Mutating an antibody Fv against a Paenibacillus DUF952 protein

The target, a DUF952 domain-containing protein from Paenibacillus (possibly one domain of it): MTIFHFVGQREWDKARGSKCYEPDSLKSEGFIHCCTRIQISGLARRLCEDQPNILLLEMDEALVKKRVIHEDLYGNNQLFPHIYGELNLDAVIGVYTVESAEGDQVTLTPCIDLL

The starting antibody Fv: VH: QVQLVQSGAEVKKPGSSVKVSCKASGGSSRYNVIGWVRQAPGQGLEWVGSVNTVLDTANYARKFQGRVTITADKSSNIAYMELTSLRFEDTAVYYCARVLLSPYGSLNGRSGSYPGVWGQGTTVTVSS VL: QSALTQPPSASGSPGQSVTISCTGTYNNIGGFNYVSWYQQHAGKVPKLMIFEVSNRPSGVPDRFSGSKSGNTASLTVSGLQAEDEADYYCSSETDGGYTYVFGGGTKLTVL

Co-folded model of the target and the binder:
């Protein structure tokens, strides 16, 4: 199954220089926030309005070494994937620039150079 | 639909201890954080503390520091609140609550949270 | 003492709107969007009505709305109905460690 994660370009640049990706949510919550493909647009609009230079990581769930749990921690009857530990970088199979998010539409541009 | 079922009412003497249980069941019963809120007769809601089962941390309101221990058994989905050195003013209904997260978390992980799903309450009466 | 200040009572007639205030500081209301509101009928369990300042959980009528301006959050109940008579509490997360403060509560009477 393919799962996705939104990250700032600066944070991703730092992670690519190390062995794994460890966002602040690991310390504050104990997991990495992810979403499924159909959940991208609902998150992208809110996140893009608050910050520029947002990337979307595409991951093969079968390649993620830490435990992935699809669960509802939000009380909205939707299951979101969460990674309970650091992300091994070889699980990332694509990187996209989030160009725009309007309504339920999102425009993504592949960024092969950022793999 | 997630439900929280708490242990039954307790009558305790001053200076003793009480341990209240809270079991999550039904629907998606998995939780990361359980919190405890109390309400004395005729009074408002008061935060007691919480346990995070992922980080293995607990936080307590300053008022209860040193007298409360909040724990969770992830295998059984049961959380516990133990309050020691009981006083007459500890007479209250004690609620557990499953903490829910904002579905629109920030890029760097921090998101809002709130006690979203409440147990039925456990009355603890402290009397001599 | 409560870290969030609410009026002790509020009232309105059926069909009217009532607004309940919740005043805190920059560190618990003004700088963050963590405000929640709870409804508690006499002898009952508190029920979440609003989270993240203005969002309604599924099943909460849209006549319940929330907002924030500066260090003051507000719950507005429009089209007031008899069953809205209850105690209302605001709450906010204080530091990201799953710690919370509650307002002192407002008793809403429907006349």
């Amino acid at each position: 199954m393919t799962i996705f994660h939104f990250v700032g370009q600066r944070e991703w640049d730092k992670a690519r220089g190390s062995k794994c990706y460890e966002p602040d949510s690991l310390k504050s919550e104990g997991f990495i926030h992810c979403c499924t493909r159909i959940q991208i647009s609902g998150l992208a609009r809110r996140l893009c309005e608050d910050q520029p230079n947002i990337l979307l990581l595409e991951m093969d769930e079968a390649l993620v070494k830490k435990r992935v749990i699809h669960e509802d921690l939000y009380g909205n009857n939707q299951l979101f994937p969460h990674i309970y530990g650091e992300l091994n970088l070889d699980a990332v199979i694509g990187v996209y620039t989030v160009e725009s998010a309007e309504g339920d539409q999102v425009t993504l541009t592949p960024c092969i150079d950022l793999l | 639909q997630v439900q929280l079922v708490q242990s039954g009412a307790e009558v305790k003497k001053p200076g003793s201890s009480v341990k209240v249980s809270c079991k999550a069941s039904g629907g998606s019963s998995r939780y990361n954080v359980i919190g405890w809120v109390r309400q004395a007769p005729g009074q408002g809601l008061e935060w007691v503390g919480s346990v995070n089962t992922v980080l293995d941390t607990a936080n307590y309101a300053r008022k209860f520091q040193g007298r409360v221990t909040i724990t969770a058994d992830k295998s059984s989905n049961i959380a516990y609140m133990e309050l020691t050195s009981l006083r007459f003013e500890d007479t209250a209904v004690y609620y557990c609550a499953r903490v829910l997260l904002s579905p629109y978390g920030s890029l760097n992980g921090r998101s809002g949270s709130y006690p979203g799903v409440w147990g039925q309450g456990t009355t603890v009466t402290v009397s001599s | 003492q409560s870290a969030l200040t609410q009026p002790p009572s509020a009232s309105g007639s059926p069909g009217q709107s009532v607004t309940i205030s919740c005043t805190g500081t920059y560190n618990n209301i003004g700088g963050f969007n963590y405000v929640s509101w709870y409804q508690q009928h006499a002898g009952k369990v508190p029920k979440l009505m609003i989270f993240e300042v203005s969002n309604r959980p599924s099943g909460v009528p849209d006549r319940f709305s929330g907002s924030k301006s500066g260090n003051t959050a507000s719950l507005t109940v429009s089209g007031l109905q008899a069953e809205d008579e209850a105690d209302y509490y605001c709450s906010s997360e204080t530091d990201g460690g799953y710690t919370y403060v509650f307002g002192g509560g407002t008793k809403l009477t429907v006349l």

The site comprised a helix and loop running from Leu26 to His33, a helical face bearing Leu43, Arg46, Leu47 and Asp50, and a strand and loop from Ile69 to Gly75, along with Phe80 and Tyr84. Antibody residues carry H: or L: for the heavy or light chain and are numbered sequentially along each; unprefixed residues are the target's. All structures and changes in binding were computed, and none was measured. Each mutant was made from and compared with the parent, the best design at that point.

Mutant 1. For H:serine 28 to asparagine, in CDR-H1, predicted affinity was essentially unaltered. The serine had only grazed Asp72, whereas the longer asparagine lay against it and hydrogen-bonded to its side chain and backbone. Exposed hydrogen bonds often just replace bonds to water, which may explain the lack of gain. The parent was kept.

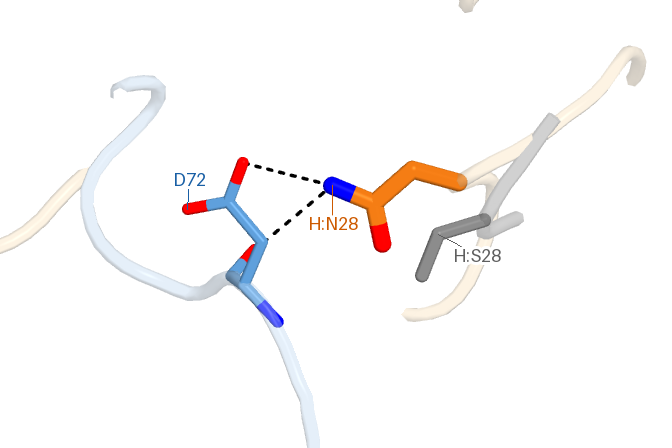
H:serine 28 to asparagine beside Asp72, with the old side chain gray, the new one orange and the target blue. These views use one predicted model apiece and draw its polar contacts as dashes; the text follows the consensus of the predictions, so the two can differ.

Mutant 2. The L:tyrosine 98 to histidine variant, in CDR-L3, was about unchanged in predicted binding. The tyrosine had brushed Ser28 and Glu29, and the histidine hydrogen-bonded to Glu29. This new polar contact apparently added little, and the parent stayed.

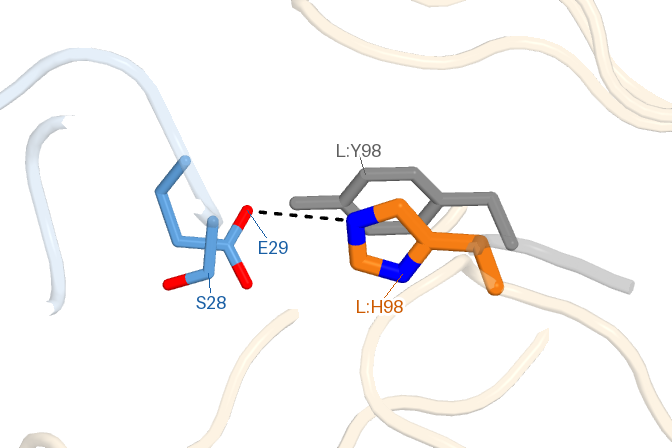
L:tyrosine 98 to histidine with Ser28 and Glu29.

Mutant 3. Set against the parent, H:leucine 101 to isoleucine, in CDR-H3, was predicted to bind better. Both residues packed against Phe31 and Leu73 and made a backbone-to-backbone hydrogen bond with Leu73, but the isoleucine gave up Tyr74. Elsewhere, H:Pro103 reached Phe80, H:Ser111 bonded to Glu29 and L:Phe51 met Tyr74, while H:Arg30 left Ile69 and H:Tyr114 lost its bond to the Tyr74 backbone. The gain may have come from this resettling around a still hydrophobic anchor. This mutant became the parent.

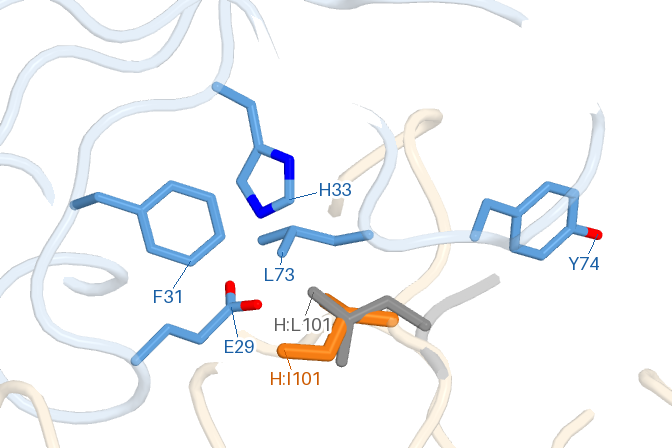
H:leucine 101 to isoleucine among Glu29, Phe31, His33, Leu73 and Tyr74.

Mutant 4. According to the model, H:serine 28 to asparagine probably did not alter the new parent's affinity. Neither residue held a steady contact this time, suggesting that the earlier bonds to Asp72 were fragile. The mutation was not kept.

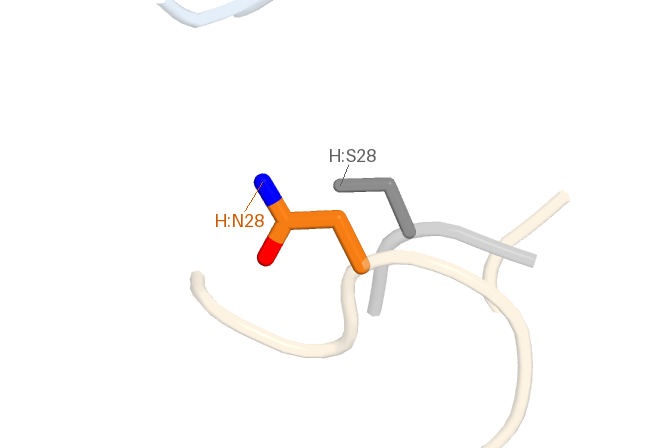
H:serine 28 to asparagine, with no target residue near enough to draw.

Mutant 5. With H:isoleucine 101 to lysine, predicted affinity was severely compromised. The lysine formed a salt bridge with Glu29 but lost the packing on Phe31 and Leu73 and the backbone bond to Leu73. H:Ser111 also lost its bonds to Glu29 and His33. A charge pair seemed a poor exchange for a hydrophobic anchor, and the parent was retained.

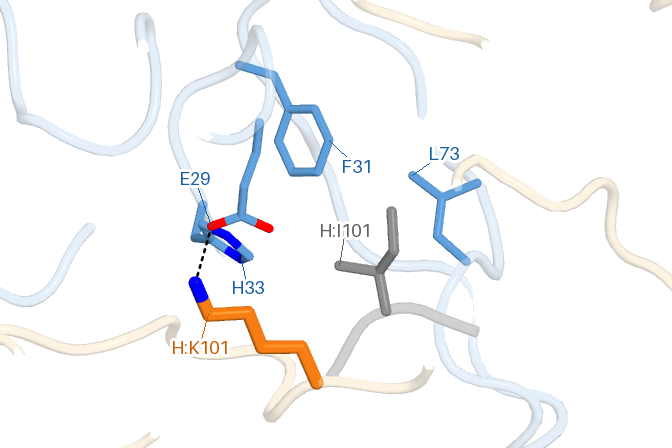
H:isoleucine 101 to lysine among Glu29, Phe31, His33 and Leu73.

Mutant 6. In predicted binding, the H:tyrosine 114 to arginine variant, in CDR-H3, was improved. The tyrosine had packed against Tyr74 and hydrogen-bonded to it, while the arginine hardly reached it, so the contacts did not explain the gain. This mutant became the parent.

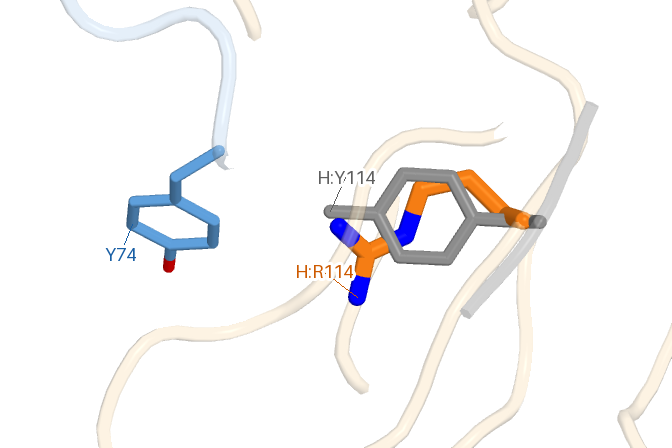
H:tyrosine 114 to arginine near Tyr74.

Mutant 7. Compared with the parent, H:asparagine 52 to isoleucine, in CDR-H2, had far worse predicted binding. The asparagine had hydrogen-bonded to the backbone of Glu29; isoleucine, having no polar side-chain atoms, could only rest against that residue. Bonds from H:Asn32 to Tyr84 and H:Tyr104 to Arg46 also disappeared, although L:Tyr98 gained one to Glu29. The asparagine, which may have helped seat the neighbouring loops, was kept.

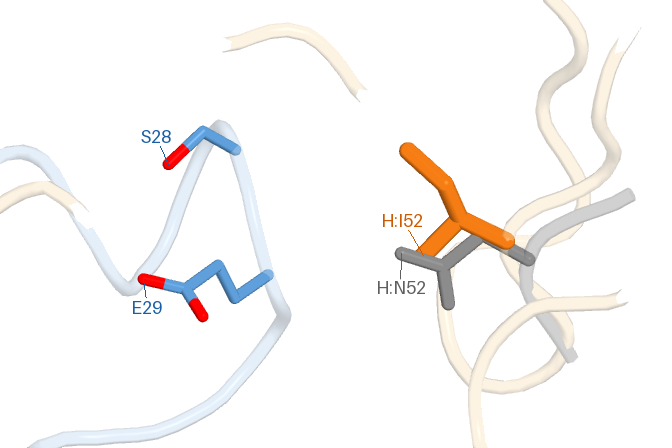
H:asparagine 52 to isoleucine with Ser28 and Glu29.

Mutant 8. By the model's estimate, H:leucine 55 to tyrosine, also in CDR-H2, lowered affinity sharply. The leucine had lain across Ser28, Glu29 and Gly30. The tyrosine bonded to the backbones of Leu26 and Gly30 but packed only on Gly30. Other contacts were reshuffled, with H:Arg30 losing its bond to Tyr84. The larger ring may have fitted this stretch poorly, and the leucine stayed.

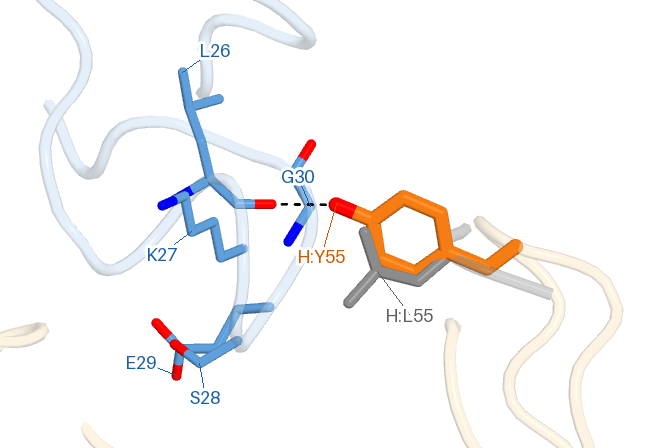
H:leucine 55 to tyrosine along Leu26 to Gly30.

Mutant 9. For H:serine 28 to asparagine on the current parent, predicted affinity was again about the same. The serine had no stable contact, and the asparagine merely skimmed Asp72. The parent was unchanged.

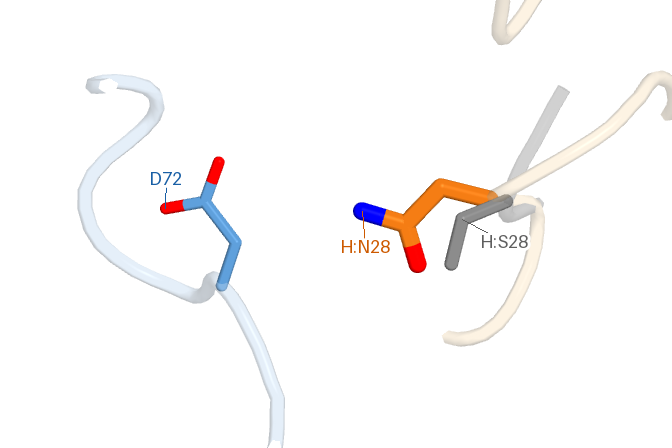
H:serine 28 to asparagine near Asp72.

Mutant 10. A variant combining H:serine 28 to asparagine, H:asparagine 32 to valine, H:isoleucine 101 to leucine and L:tyrosine 98 to phenylalanine was improved in predicted binding. H:Asn28 bonded to the Asp72 backbone. H:Val32, in CDR-H1, kept Leu73 and traded a hydrogen bond to Tyr84 for packing on Phe31. H:Leu101 covered Phe31, Leu73 and Tyr74, where the isoleucine in this parent had packed only on Leu73. L:Phe98 remained marginal, and H:Tyr104 lost a bond to Arg46. Fuller hydrophobic cover of Phe31 was a plausible cause, but no single mutation could be credited. All four were carried forward.

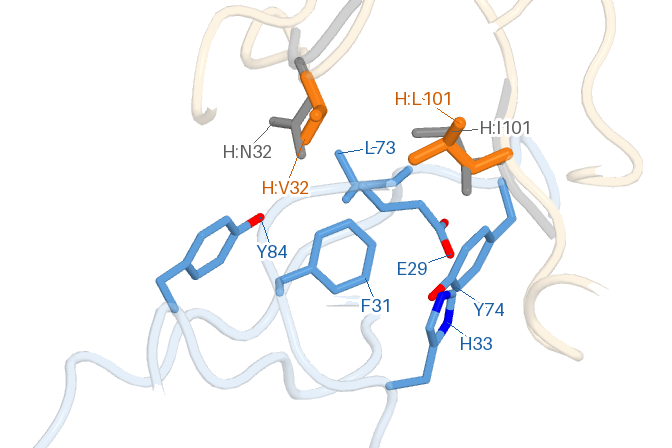
H:isoleucine 101 to leucine and H:asparagine 32 to valine near Phe31, Leu73, Tyr74 and Tyr84.

Mutant 11. The combination of H:asparagine 28 to tyrosine, H:proline 103 to phenylalanine, L:glutamate 52 to serine and L:phenylalanine 98 to tyrosine was predicted to bind far worse than the parent. H:Tyr28 replaced a hydrogen bond with packing on Asp72 and Leu79. H:Phe103 kept Leu43 and reached Arg46, Asn76 and Phe80, but left Tyr74. L:Ser52, in CDR-L2, lost the salt bridge to Arg46, and L:Tyr98 stayed peripheral. H:Tyr104 moved from Arg46 toward His33. A weakened hold on Arg46 may have contributed, though the mutations could not be separated. None was kept.

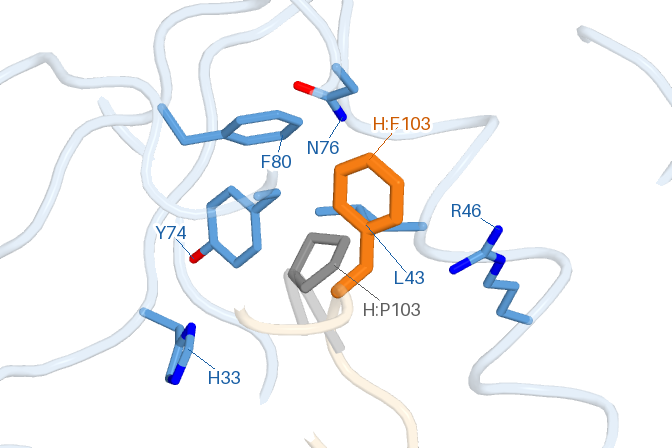
H:proline 103 to phenylalanine among Leu43, Arg46, Tyr74, Asn76 and Phe80.

Mutant 12. In the model, H:leucine 101 to tyrosine reduced affinity greatly. The tyrosine kept all the leucine's contacts and added Glu29, but H:Val32 lost Phe31, and H:Asn28 and H:Asn52 lost their bonds to the target backbone. The bulkier ring probably crowded its neighbours. The parent stood.

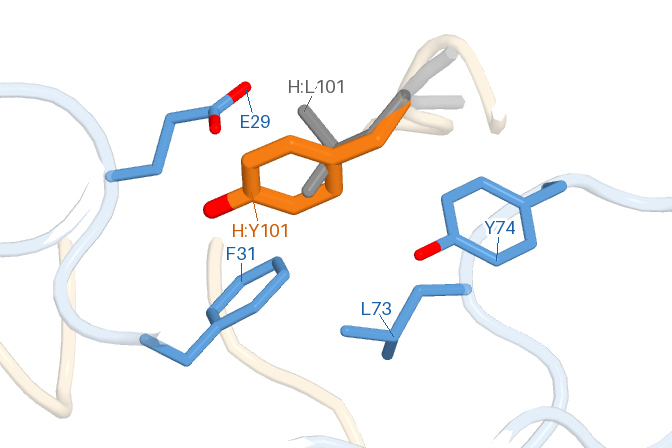
H:leucine 101 to tyrosine with Glu29, Phe31, Leu73 and Tyr74.

Mutant 13. With H:leucine 101 to glycine, predicted affinity was badly compromised. Packing on Phe31, Leu73 and Tyr74 vanished, and the backbone bonded to Tyr74 and Asn76 instead of Leu73. The antibody shifted on the target, H:Arg98 losing Asp72 and H:Leu100 losing Tyr74 and Gly75. The side chain thus appeared to hold the loop in register, and it was retained.

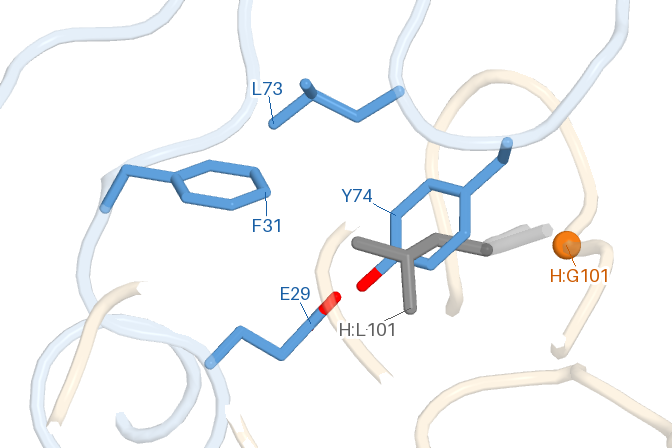
H:leucine 101 to glycine with Glu29, Phe31, Leu73 and Tyr74.

Mutant 14. Predicted binding of the H:arginine 30 to leucine variant, in CDR-H1, was roughly unchanged. The arginine had made a salt bridge with Glu71 and both bonded to and packed on Tyr84, whereas the leucine made no lasting contact. Those interactions apparently contributed little overall, perhaps because charged groups are costly to strip of water. The parent was kept.

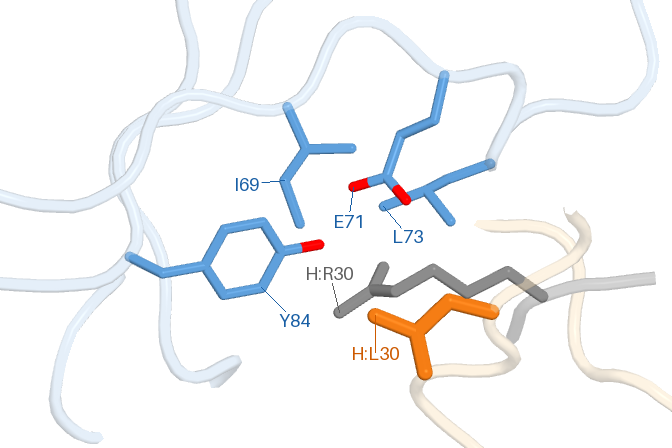
H:arginine 30 to leucine near Ile69, Glu71, Leu73 and Tyr84.

Mutant 15. Relative to the parent, H:asparagine 52 to aspartate was predicted to bind worse. The bond to the Glu29 backbone was lost, leaving only glancing contact with Ser28 and Glu29. Aspartate resembles asparagine in shape but, like isoleucine, has no side-chain hydrogen-bond donor, which could explain both results. Its charge may also have been unwelcome beside Glu29. The asparagine stayed.

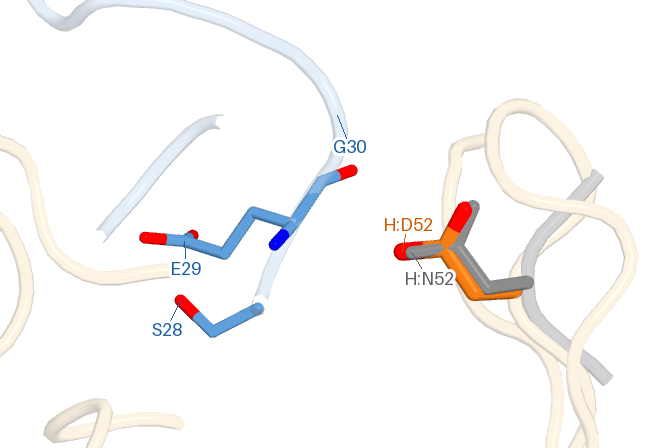
H:asparagine 52 to aspartate with Ser28, Glu29 and Gly30.

Mutant 16. Per the model, H:valine 32 to proline, H:valine 99 to tyrosine, H:serine 102 to alanine and H:tyrosine 104 to proline together lowered affinity steeply. H:Pro32 kept Leu73 but lost Phe31, while H:Tyr99 and H:Ala102, like their predecessors, made little or no contact. H:Pro104 touched His33, abandoning the tyrosine's place on Leu43, Arg46 and Leu47, and the binding pose moved. Lost packing and proline's backbone constraints were both possible causes. The set was discarded.

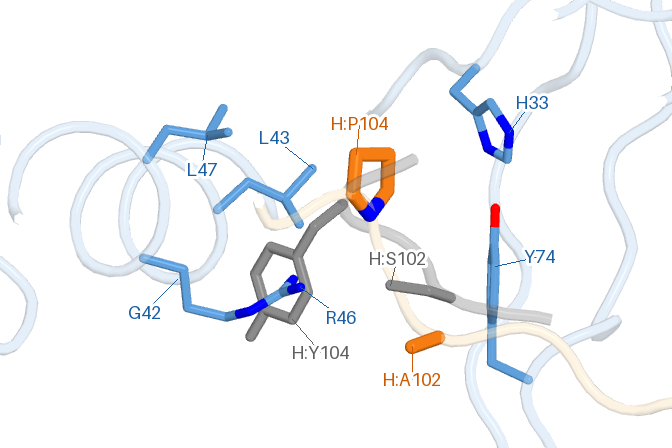
H:tyrosine 104 to proline and H:serine 102 to alanine near His33, Leu43, Arg46, Leu47 and Tyr74.

Mutant 17. For H:valine 32 to tyrosine, H:arginine 98 to phenylalanine, H:proline 103 to methionine and H:tyrosine 104 to methionine, predicted affinity was heavily compromised. H:Tyr32 added contacts with Glu29, while H:Asn52 lost its bond there. H:Phe98 packed on Leu73 in place of the arginine's bond to the Asp72 backbone. H:Met103 added Phe80, and H:Met104 lost Leu43. The new packing seemingly failed to repay the lost hydrogen bonds, though no one mutation could be blamed. The parent remained.

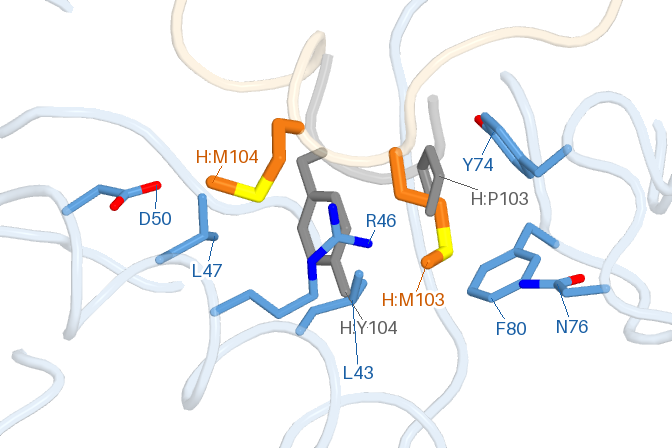
H:proline 103 to methionine and H:tyrosine 104 to methionine near Leu43, Arg46, Leu47, Tyr74 and Phe80.

The best design overall was mutant 10, predicted to bind far better than the start, with a confidently modelled interface. It differed from the start by H:Asn28, H:Val32, H:Arg114 and L:Phe98, position H:101 having returned to leucine.

Its sequence: VH: QVQLVQSGAEVKKPGSSVKVSCKASGGNSRYVVIGWVRQAPGQGLEWVGSVNTVLDTANYARKFQGRVTITADKSSNIAYMELTSLRFEDTAVYYCARVLLSPYGSLNGRSGSRPGVWGQGTTVTVSS VL: QSALTQPPSASGSPGQSVTISCTGTYNNIGGFNYVSWYQQHAGKVPKLMIFEVSNRPSGVPDRFSGSKSGNTASLTVSGLQAEDEADYYCSSETDGGFTYVFGGGTKLTVL

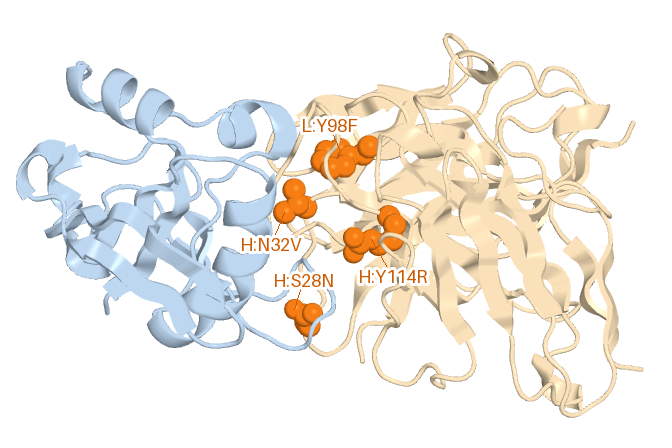
The final complex, with the target pale blue, the antibody pale orange and side chains that differ from the start as orange spheres.

Above all, the predictions favored a medium-sized aliphatic side chain, leucine or isoleucine, at H:101, packed into the Phe31, Leu73 and Tyr74 patch with its backbone bonded to Leu73. Lysine, tyrosine and glycine there were all strongly disfavored. Along Ser28 to Gly30, they favored asparagine at H:52, bonded to the Glu29 backbone, and leucine over tyrosine at H:55. Arginine was preferred to tyrosine at H:114, for reasons the contacts did not reveal.

The best design also placed H:Val32 on Phe31 and Leu73, H:Arg98 at the Asp72 backbone, H:Pro103 and H:Tyr104 against the Leu43 helix, and L:Glu52 opposite Arg46. These positions were changed only in groups, so their individual worth remained uncertain. Single mutations at H:28, H:30 and L:98 made little predicted difference. The predictions argued against removing the hydrogen-bond donor at H:52, bringing charge or extra bulk to H:101, and assuming that a new contact means tighter binding.